The target is an anti-sigma factor from Pseudomonadota, possibly a single domain of it: MSKNAIALEVSQDEALVLFEWLAELDSNNSGPADGSAEQKVLWKLEGQLERLLVEPLESDYQQLVEEARRNVLATS

The starting binder is a nanobody, numbered sequentially along its chain: QVQLVESGGGLVQAGGSLRLSCAASGFPVSLHAMYWYRQAPGKEREWVAAISPTRDTLRYADSVKGRFTISRDNAKNTVYLQMNSLKPEDTAVYYCNVDIDRPGDGDNDYWGQGTQVTVSA

Co-folded model of the target and the binder:
Amino acid sequence: MSKNAIALEVSQDEALVLFEWLAELDSNNSGPADGSAEQKVLWKLEGQLERLLVEPLESDYQQLVEEARRNVLATS
Amino acid sequence: QVQLVESGGGLVQAGGSLRLSCAASGFPVSLHAMYWYRQAPGKEREWVAAISPTRDTLRYADSVKGRFTISRDNAKNTVYLQMNSLKPEDTAVYYCNVDIDRPGDGDNDYWGQGTQVTVSA
């Protein structure tokens, strides 16, 4: 059985939007069932995004998230 | 290299408390989801508790809710499991677990050696 990784590409804006949404699922307890394979996968992705992004450390993080959302919806 | 070392197990009477430690090396605990599992004799390993990689969201199996607390100390790179109101059915080997995706390492599922918890009536 292959253990090869699959790489996905997203923009910085897309990554920030995804990261905040995943964190909100945790906060709202609206994510996958506790102890599920889905939870493990999403938490792995969340941690990877946190390690790659600098915005979560900024004092204006929420403003940066809102700007990223607008940029993603502008579709260009 | 990734390594997890559990400690703090022992023999305790029902109603007692223990605090388990999982000392981690090779990665920062603050940036990864961390898990506790346990395995009783003759039973399958079962998930016990988890802490999310970001805002320290805590999750517990129904059988331990209200009695067990997972936490982490980033300065010591260690994850804890505080176990209160222990019951004989909590008797098991407790394992710390992390799932890390590292290039070139192959298998990314890491486990410690386990620490025995025995709860007597």
């Amino acid at each position: 059985m292959s253990k090869n990784a699959i790489a996905l590409e997203v923009s910085q804006d897309e990554a920030l939007v995804l990261f905040e949404w995943l964190a909100e699922l945790d906060s709202n307890n609206s994510g996958p069932a506790d102890g599920s394979a889905e939870q493990k996968v999403l938490w792995k992705l969340e941690g990877q995004l946190e390690r790659l992004l600098v915005e979560p450390l900024e004092s204006d993080y929420q403003q940066l998230v809102e700007e990223a959302r607008r940029n993603v919806l502008a579709t260009s | 290299q990734v390594q997890l070392v559990e400690s703090g197990g022992g023999l305790v009477q029902a109603g007692g408390s223990l605090r388990l430690s999982c000392a981690a090396s090779g990665f920062p605990v603050s940036l990864h989801a961390m898990y506790w599992y346990r395995q009783a004799p003759g039973k399958e390993r079962e998930w016990v508790a988890a802490i999310s990689p970001t805002r320290d969201t805590l999750r517990y199996a129904d059988s331990v809710k209200g009695r067990f607390t997972i936490s982490r100390d980033n300065a010591k790179n260690t994850v804890y499991l505080q176990m209160n109101s222990l019951k004989p059915e909590d008797t098991a080997v407790y394992y710390c677990n992390v799932d890390i995706d590292r290039p070139g390492d192959g298998d990314n599922d890491y486990w410690g050696q386990g620490t025995q918890v025995t709860v007597s009536a």

All structures and binding changes here are computed predictions, not measurements.

## Variant 1: H32Y/D99Y

In the starting template, His32 in CDR1 hydrogen-bonds to the target's Arg51, and Asp99 in CDR3 forms a salt bridge with the target's Lys44. If we introduce H32Y/D99Y, what we see is tighter predicted binding.

Both polar bonds disappear, but Tyr32 still rests against Arg51, and Tyr99 spreads across the target's Lys40, Val41 and Lys44. Lysine and arginine have long hydrocarbon stems, so covering them with rings may be worth more than the lost bonds. This variant becomes the template.

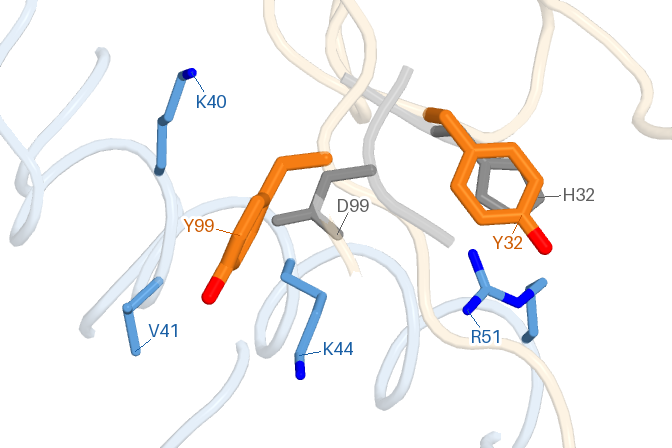
D99Y and H32Y beside target Lys40, Val41, Lys44 and Arg51, with old side chains in gray, new ones in orange and target residues in blue. Throughout, dashed lines are the polar contacts of just the one model drawn; the text counts only contacts that most of the models share.

## Variant 2: I51E/P53L

In CDR2, Ile51 only grazes the target's Trp43, while Pro53 fits against its Trp43, Glu46 and Gly47. The computed call for I51E/P53L is weaker binding than the template.

Glu51 remains marginal, and Leu53 gives up the proline's contacts, merely brushing target Glu50. The compact ring probably suits the shallow surface at Gly47, though a charge at position 51 could also disturb the nanobody. Neither replacement is kept.

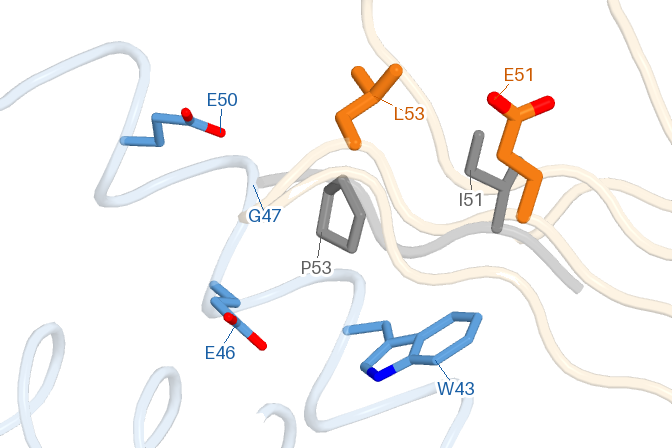
P53L and I51E with target Trp43, Glu46, Gly47 and Glu50.

## Variant 3: Y99H/D101N

Tyr99 covers the target's Lys40, Val41 and Lys44, and nearby Asp101 touches Lys44 and hydrogen-bonds to target Gln48. Honestly, the Y99H/D101N variant looks like a large step backward in the prediction.

His99 reaches only Lys44, and Asn101 touches Gln48 without the hydrogen bond. The binder's Asp107 picks up a salt bridge to Lys44, but that apparently cannot offset a smaller ring and a lost charge. The template stays.

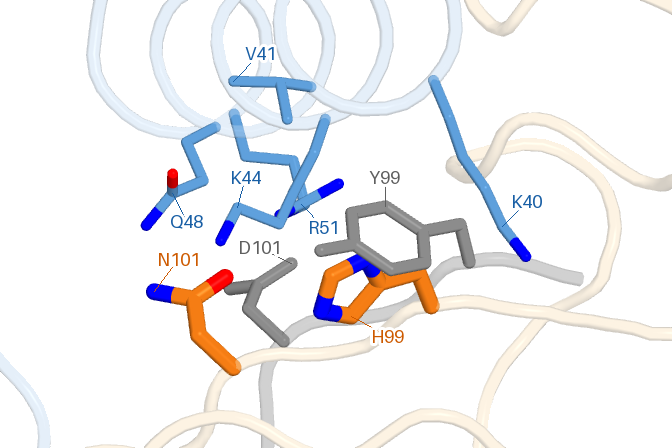
D101N and Y99H with target Lys40, Val41, Lys44, Gln48 and Arg51.

## Variant 4: S52T/R55E/D101S

Ser52 lies against the target's Trp43, Arg55 pairs with its Glu20 and touches Ala23, and Asp101 meets its Lys44 and Gln48. Modelled binding under S52T/R55E/D101S is impaired.

Thr52 retains the Trp43 contact, but Glu55 finds no lasting partner, and Ser101 hydrogen-bonds to Lys44 while letting go of Gln48. An acid facing an acidic patch and the removal of one from a basic patch are both plausible costs. The variant is dropped.

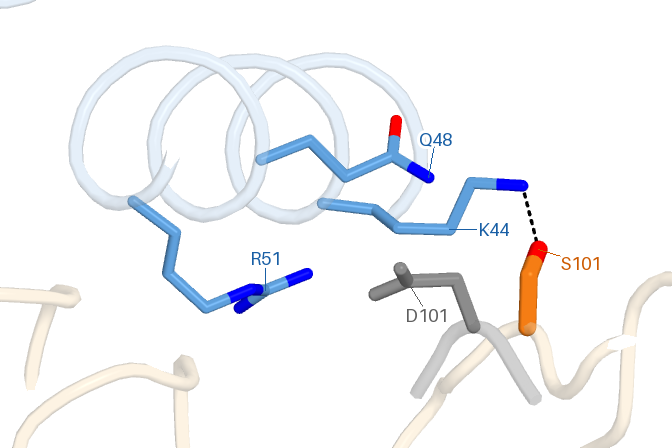
D101S with target Lys44, Gln48 and Arg51.

## Variant 5: I51L/D101A

Ile51 sits at the fringe of the target's Trp43, and Asp101 engages its Lys44 and Gln48. In the presence of I51L/D101A, predicted binding appears greatly diminished.

The binder cannot be placed reliably, so there are no new contacts to read. Three different replacements of Asp101 have now accompanied losses, which suggests that its carboxylate matters, although none was tested alone. The template is unchanged.

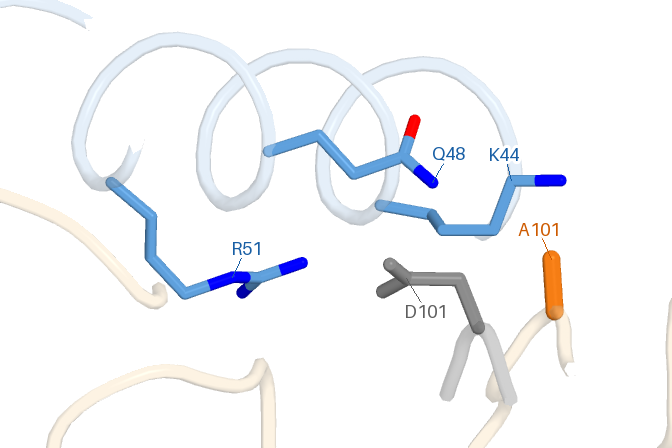
D101A with target Lys44, Gln48 and Arg51.

## Variant 6: S52R/G106L

Ser52 is tucked against the target's Trp43, and Gly106 in CDR3 skims its Met1 and Lys3. For the S52R/G106L variant, the predicted affinity declines sharply.

No trustworthy arrangement of the complex emerges. Arginine may be too large for the space beside Trp43, or leucine may restrict a loop that needs glycine's flexibility. Both are discarded.

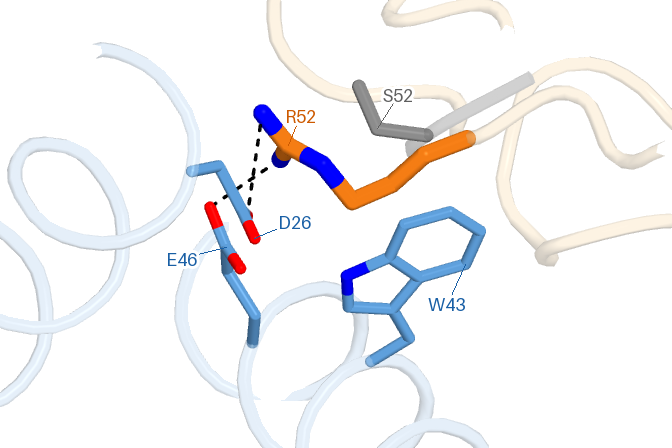
S52R with target Asp26, Trp43 and Glu46.

## Variant 7: Y35E/D105M

Tyr35 in CDR1 leans on the target's Lys40 and Trp43, whereas Asp105 in CDR3 has no consistent partner. If we introduce Y35E/D105M, the model gives much looser binding.

The binder's position is again uncertain. Losing an aromatic ring at the center of the interface is the likelier cause, since Asp105 has little contact to lose. We keep the template.

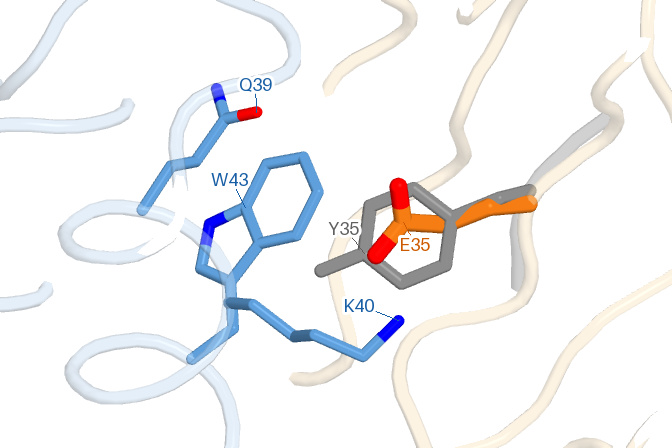
Y35E with target Gln39, Lys40 and Trp43.

## Variant 8: R55N/T57R

In CDR2, Arg55 reaches the target's Glu20 and Ala23, and Thr57 rests on its Asp26. Relative to the template, R55N/T57R is predicted to weaken binding.

Asn55 disengages, and Arg57 touches Asp26 without forming a salt bridge. Moving the positive charge along the loop seems not to replace what Arg55 provides: opposite charges also need suitable geometry to pair. This variant is set aside.

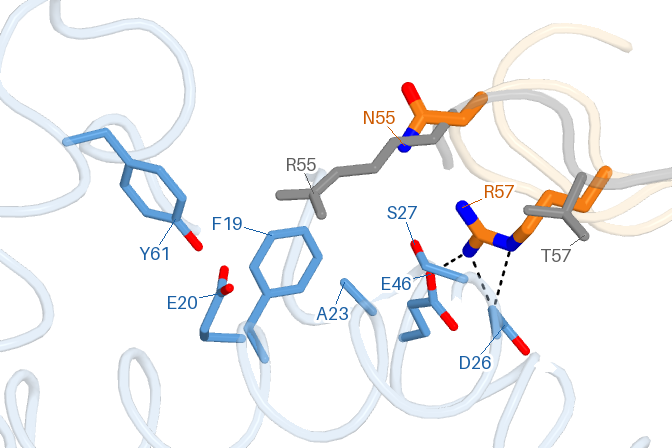
T57R and R55N with target Phe19, Glu20, Ala23, Asp26, Ser27, Glu46 and Tyr61.

## Variant 9: Y99L/I100T

Tyr99 spans the target's Lys40, Val41 and Lys44, while Ile100 scarcely reaches Lys44. In the model, Y99L/I100T looks like a wash.

Leu99 still covers both lysines, and the backbone of Thr100 hydrogen-bonds to Lys44. Elsewhere, binder Tyr37 gains a hydrogen bond to Lys40 as Asp109 loses its salt bridge there. Position 99 may need nonpolar bulk more than aromaticity itself. With no clear gain, the template remains.

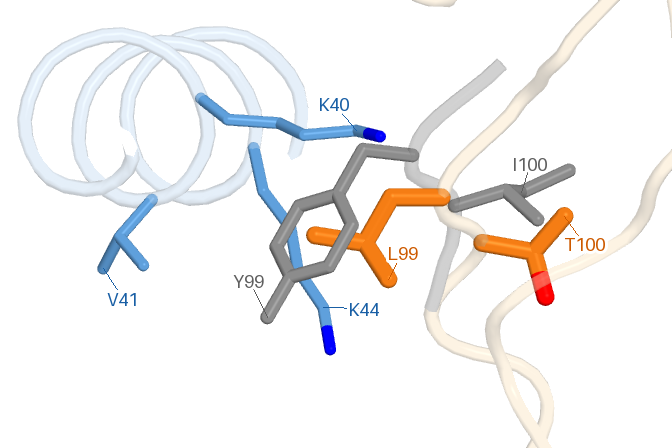
Y99L and I100T with target Lys40, Val41 and Lys44.

## Variant 10: I51G/R55G/R59S

Ile51 is peripheral, and Arg55 pairs with target Glu20. Arg59, also in CDR2, forms a salt bridge with the target's Asp34, hydrogen-bonds to its Asn29 and lies against its Trp43. Under I51G/R55G/R59S, computed binding is severely impaired.

Gly51 stays peripheral, Gly55 loses contact, and Ser59 only touches Asp34. Binder Thr54 also loses its hydrogen bond to target Glu46. Removing two arginines from an acidic surface probably hurts, and the glycines may loosen the loop. Nothing is carried forward.

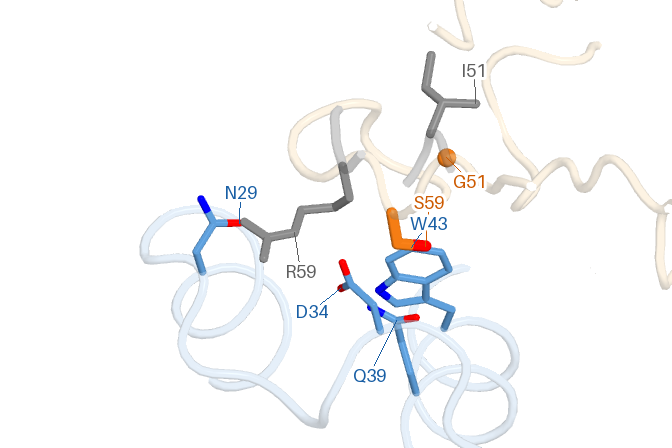
R59S and I51G with target Asn29, Asp34, Gln39 and Trp43.

## Variant 11: A50L/T54Y

Ala50 in CDR2 abuts the target's Trp43. Thr54 nestles among its Phe19, Glu46 and Glu50, hydrogen-bonding to Glu46. With A50L/T54Y present, modelled binding appears much diminished.

Leu50 adds a contact with target Asp34, but Tyr54 retains only Glu50, and the binder's Leu31 and Tyr32 both lose target Arg51. Such distant losses suggest that the extra bulk shifts the whole nanobody. The template stands.

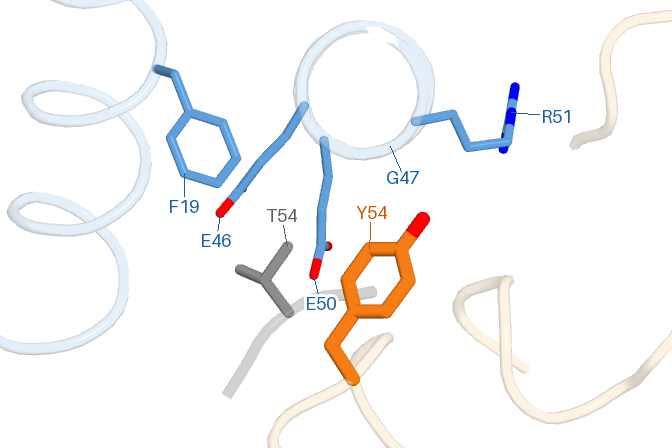
T54Y with target Phe19, Glu46, Gly47, Glu50 and Arg51.

## Variant 12: Y35D/I51D/G106Q

Tyr35 contacts the target's Lys40 and Trp43, while Ile51 and Gly106 lightly brush Trp43 and the target's N-terminus, respectively. For Y35D/I51D/G106Q, the expected affinity falls steeply.

The prediction settles on no dependable binding mode. Aspartate cannot supply tyrosine's broad surface, and position 51 usually points into a nanobody's core, where charge is costly. The variant is rejected.

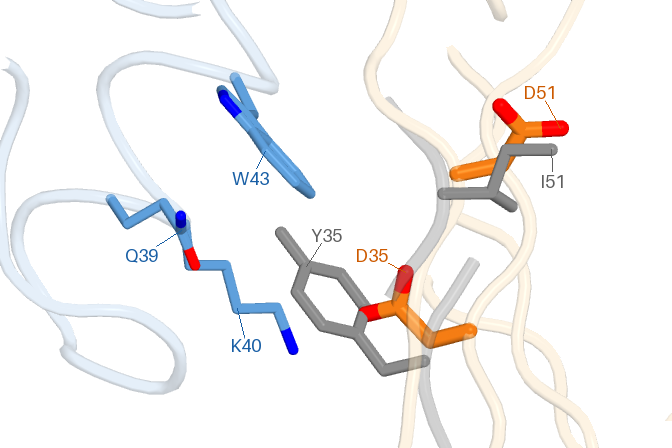
Y35D and I51D with target Gln39, Lys40 and Trp43.

## Variant 13: G104D/D109N

In CDR3, Gly104 has no stable contact with the target, and Asp109 forms a salt bridge with its Lys40. If we introduce G104D/D109N, predicted binding tightens.

Asp104 also stays clear of the target, while Asn109 holds Lys40 through a hydrogen bond. Binder Tyr37 bonds to Lys40 too, and Asp107 gains contacts with target Lys3 and Lys44, although Tyr99 leaves Val41 and Asp101 slips from Lys44. The loop may settle more favorably, but these exchanges do not clearly explain the gain. This is the new template.

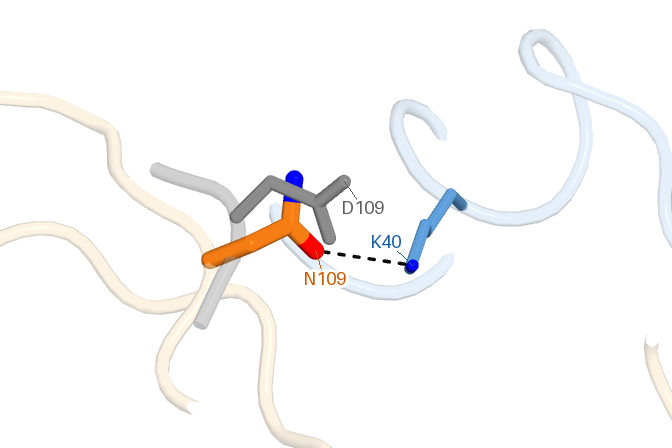
D109N with target Lys40.

## Variant 14: I51F/R59Q

Ile51 borders the target's Trp43, and Arg59 links its Asn29, Asp34 and Trp43. The model's call on I51F/R59Q is weaker binding than the template.

Phe51 adds no contact. Gln59 still touches Trp43 and hydrogen-bonds to Asp34, but the salt bridge and the bond to Asn29 are gone. Arginine's charge and reach probably both count here, though the bulkier residue at 51 may share the blame. Neither is retained.

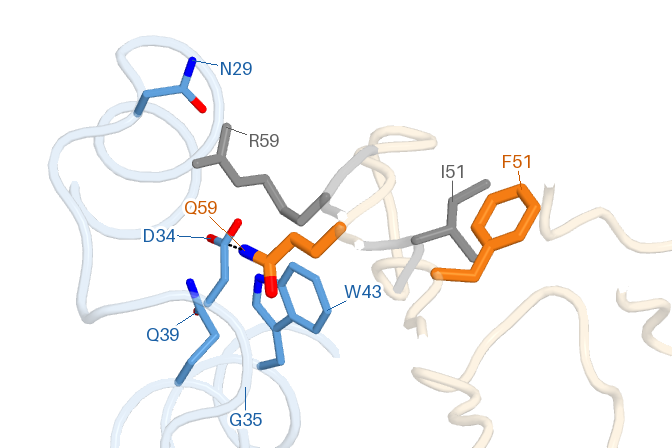
R59Q and I51F with target Asn29, Asp34, Gly35, Gln39 and Trp43.

## Variant 15: T54K/R55H

Thr54 sits among the target's Phe19, Glu46 and Glu50, and Arg55 meets its Glu20 and Ala23. Judging by the prediction, T54K/R55H looks like a step backward.

Lys54 only skims Glu50, and His55 has no regular partner. Lysine might seem a natural match for two glutamates, but like tyrosine it appears too large for this niche. The template is unchanged.

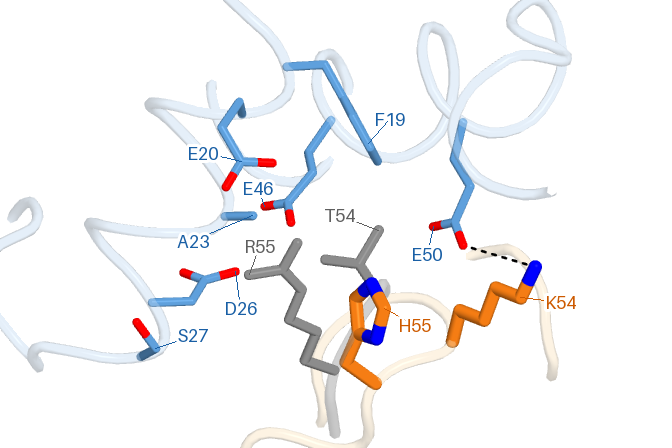
T54K and R55H with target Phe19, Glu20, Ala23, Asp26, Ser27, Glu46 and Glu50.

## Variant 16: T54V/T57Y/D105S

Thr54 hydrogen-bonds to target Glu46, Thr57 touches target Asp26, and Asp105 grazes target Lys3. Computed binding under T54V/T57Y/D105S is improved.

Val54, similar to threonine in shape, keeps Phe19, Glu46 and Glu50 without the hydrogen bond. Tyr57 extends over the target's Asp26 and Ser27, and Ser105 hovers by its N-terminus. Binder Asp101 forms a salt bridge with target Lys44, while Arg55 loses its own with Glu20, so that pairing seems dispensable here. Better surface fit is a plausible source of the gain. The variant becomes the template.

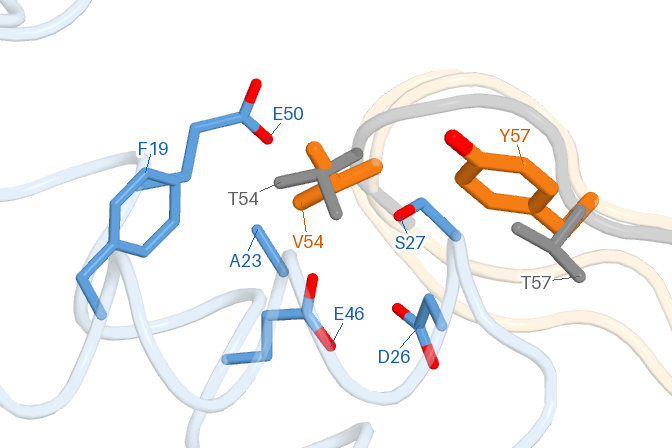
T54V and T57Y with target Phe19, Ala23, Asp26, Ser27, Glu46 and Glu50.

## Variant 17: Y35E/V54T

Tyr35 lies against the target's Lys40 and Trp43, and Val54 against its Phe19, Glu46 and Glu50. In the presence of Y35E/V54T, predicted binding appears diminished.

Glu35 forms a salt bridge with Lys40 but abandons Trp43, while Thr54 hydrogen-bonds to both glutamates. The new polar bonds seem not to repay the lost nonpolar contact, consistent with the earlier acids at position 35. We keep the template.

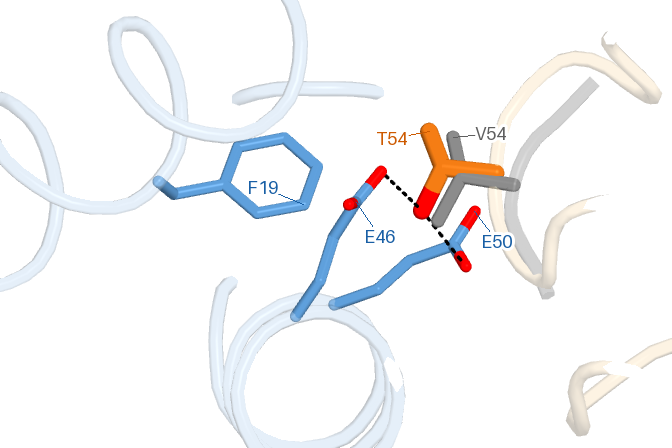
V54T with target Phe19, Glu46 and Glu50.

## Variant 18: P53E/Y99S

Pro53 rests on the target's Trp43 and Gly47, and Tyr99 covers its Lys40 and Lys44. For P53E/Y99S, the modelled affinity declines greatly.

Glu53 brings a negative charge close to target Glu50, and Ser99 offers only a hydrogen bond to Lys44. Binder Arg59 and Asn109 lose their hydrogen bonds to target Asn29 and Lys40, respectively. Repulsion and lost packing probably both contribute, and the variant is dropped.

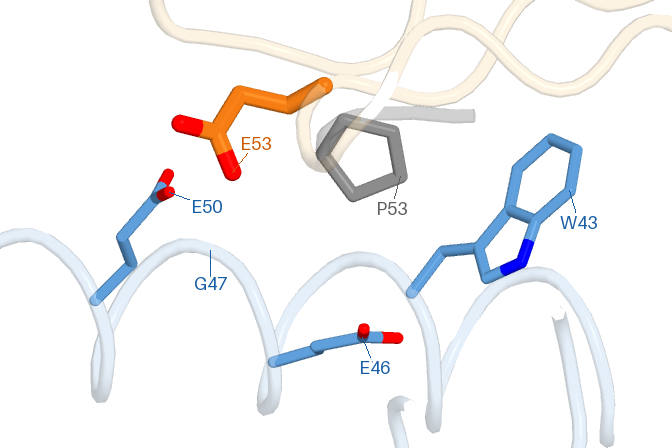
P53E with target Trp43, Glu46, Gly47 and Glu50.

## The resulting design

Variant 16 is the best overall. It carries H32Y/T54V/T57Y/D99Y/G104D/D105S/D109N and is predicted to bind far better than the starting nanobody, with a confidently modelled interface.

Its sequence is: QVQLVESGGGLVQAGGSLRLSCAASGFPVSLYAMYWYRQAPGKEREWVAAISPVRDYLRYADSVKGRFTISRDNAKNTVYLQMNSLKPEDTAVYYCNVYIDRPDSGDNNYWGQGTQVTVSA

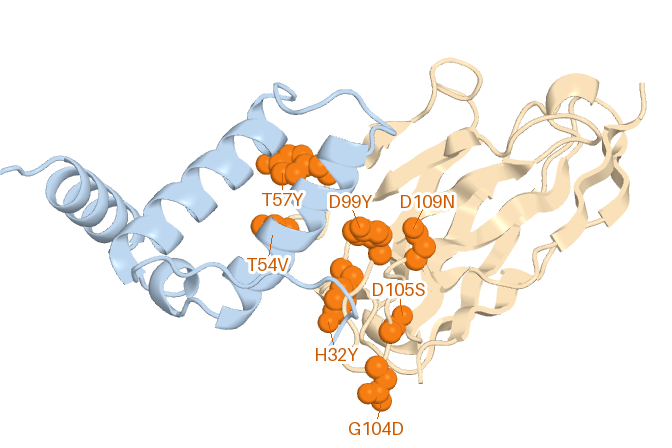
The whole final complex, with the target in pale blue, the binder in pale orange and side chains that differ from the start as orange spheres.

## What the target wants

Because replacements were always combined, preferences at single positions are inferences. The predictions favor a close fit around the target's Trp43, with small residues at binder positions 33, 50 and 52, proline at 53 and tyrosine at 35. They favor covering the target's basic side chains with Tyr32 at Arg51 and a large nonpolar residue, tyrosine or leucine, at 99 over Lys40 and Lys44. Position 54 suits a compact branched residue such as valine beside target Phe19, and 57 suits tyrosine over target Asp26 and Ser27.

The favored polar anchors are binder Arg59 at the target's Asp26, Asn29 and Asp34, and binder Asp101 at its Lys44 and Gln48. The binder's Tyr37, Asn97 and Asn109 supply neutral hydrogen bonds to target Lys40.

The predictions disfavor acids at binder positions 35 and 53, bulk at 50, 52 and 54, and smaller polar residues at 99. Ile51, Arg55 and Gly106 are best left alone despite their sparse contacts, since every variant that changed them is predicted to bind more weakly.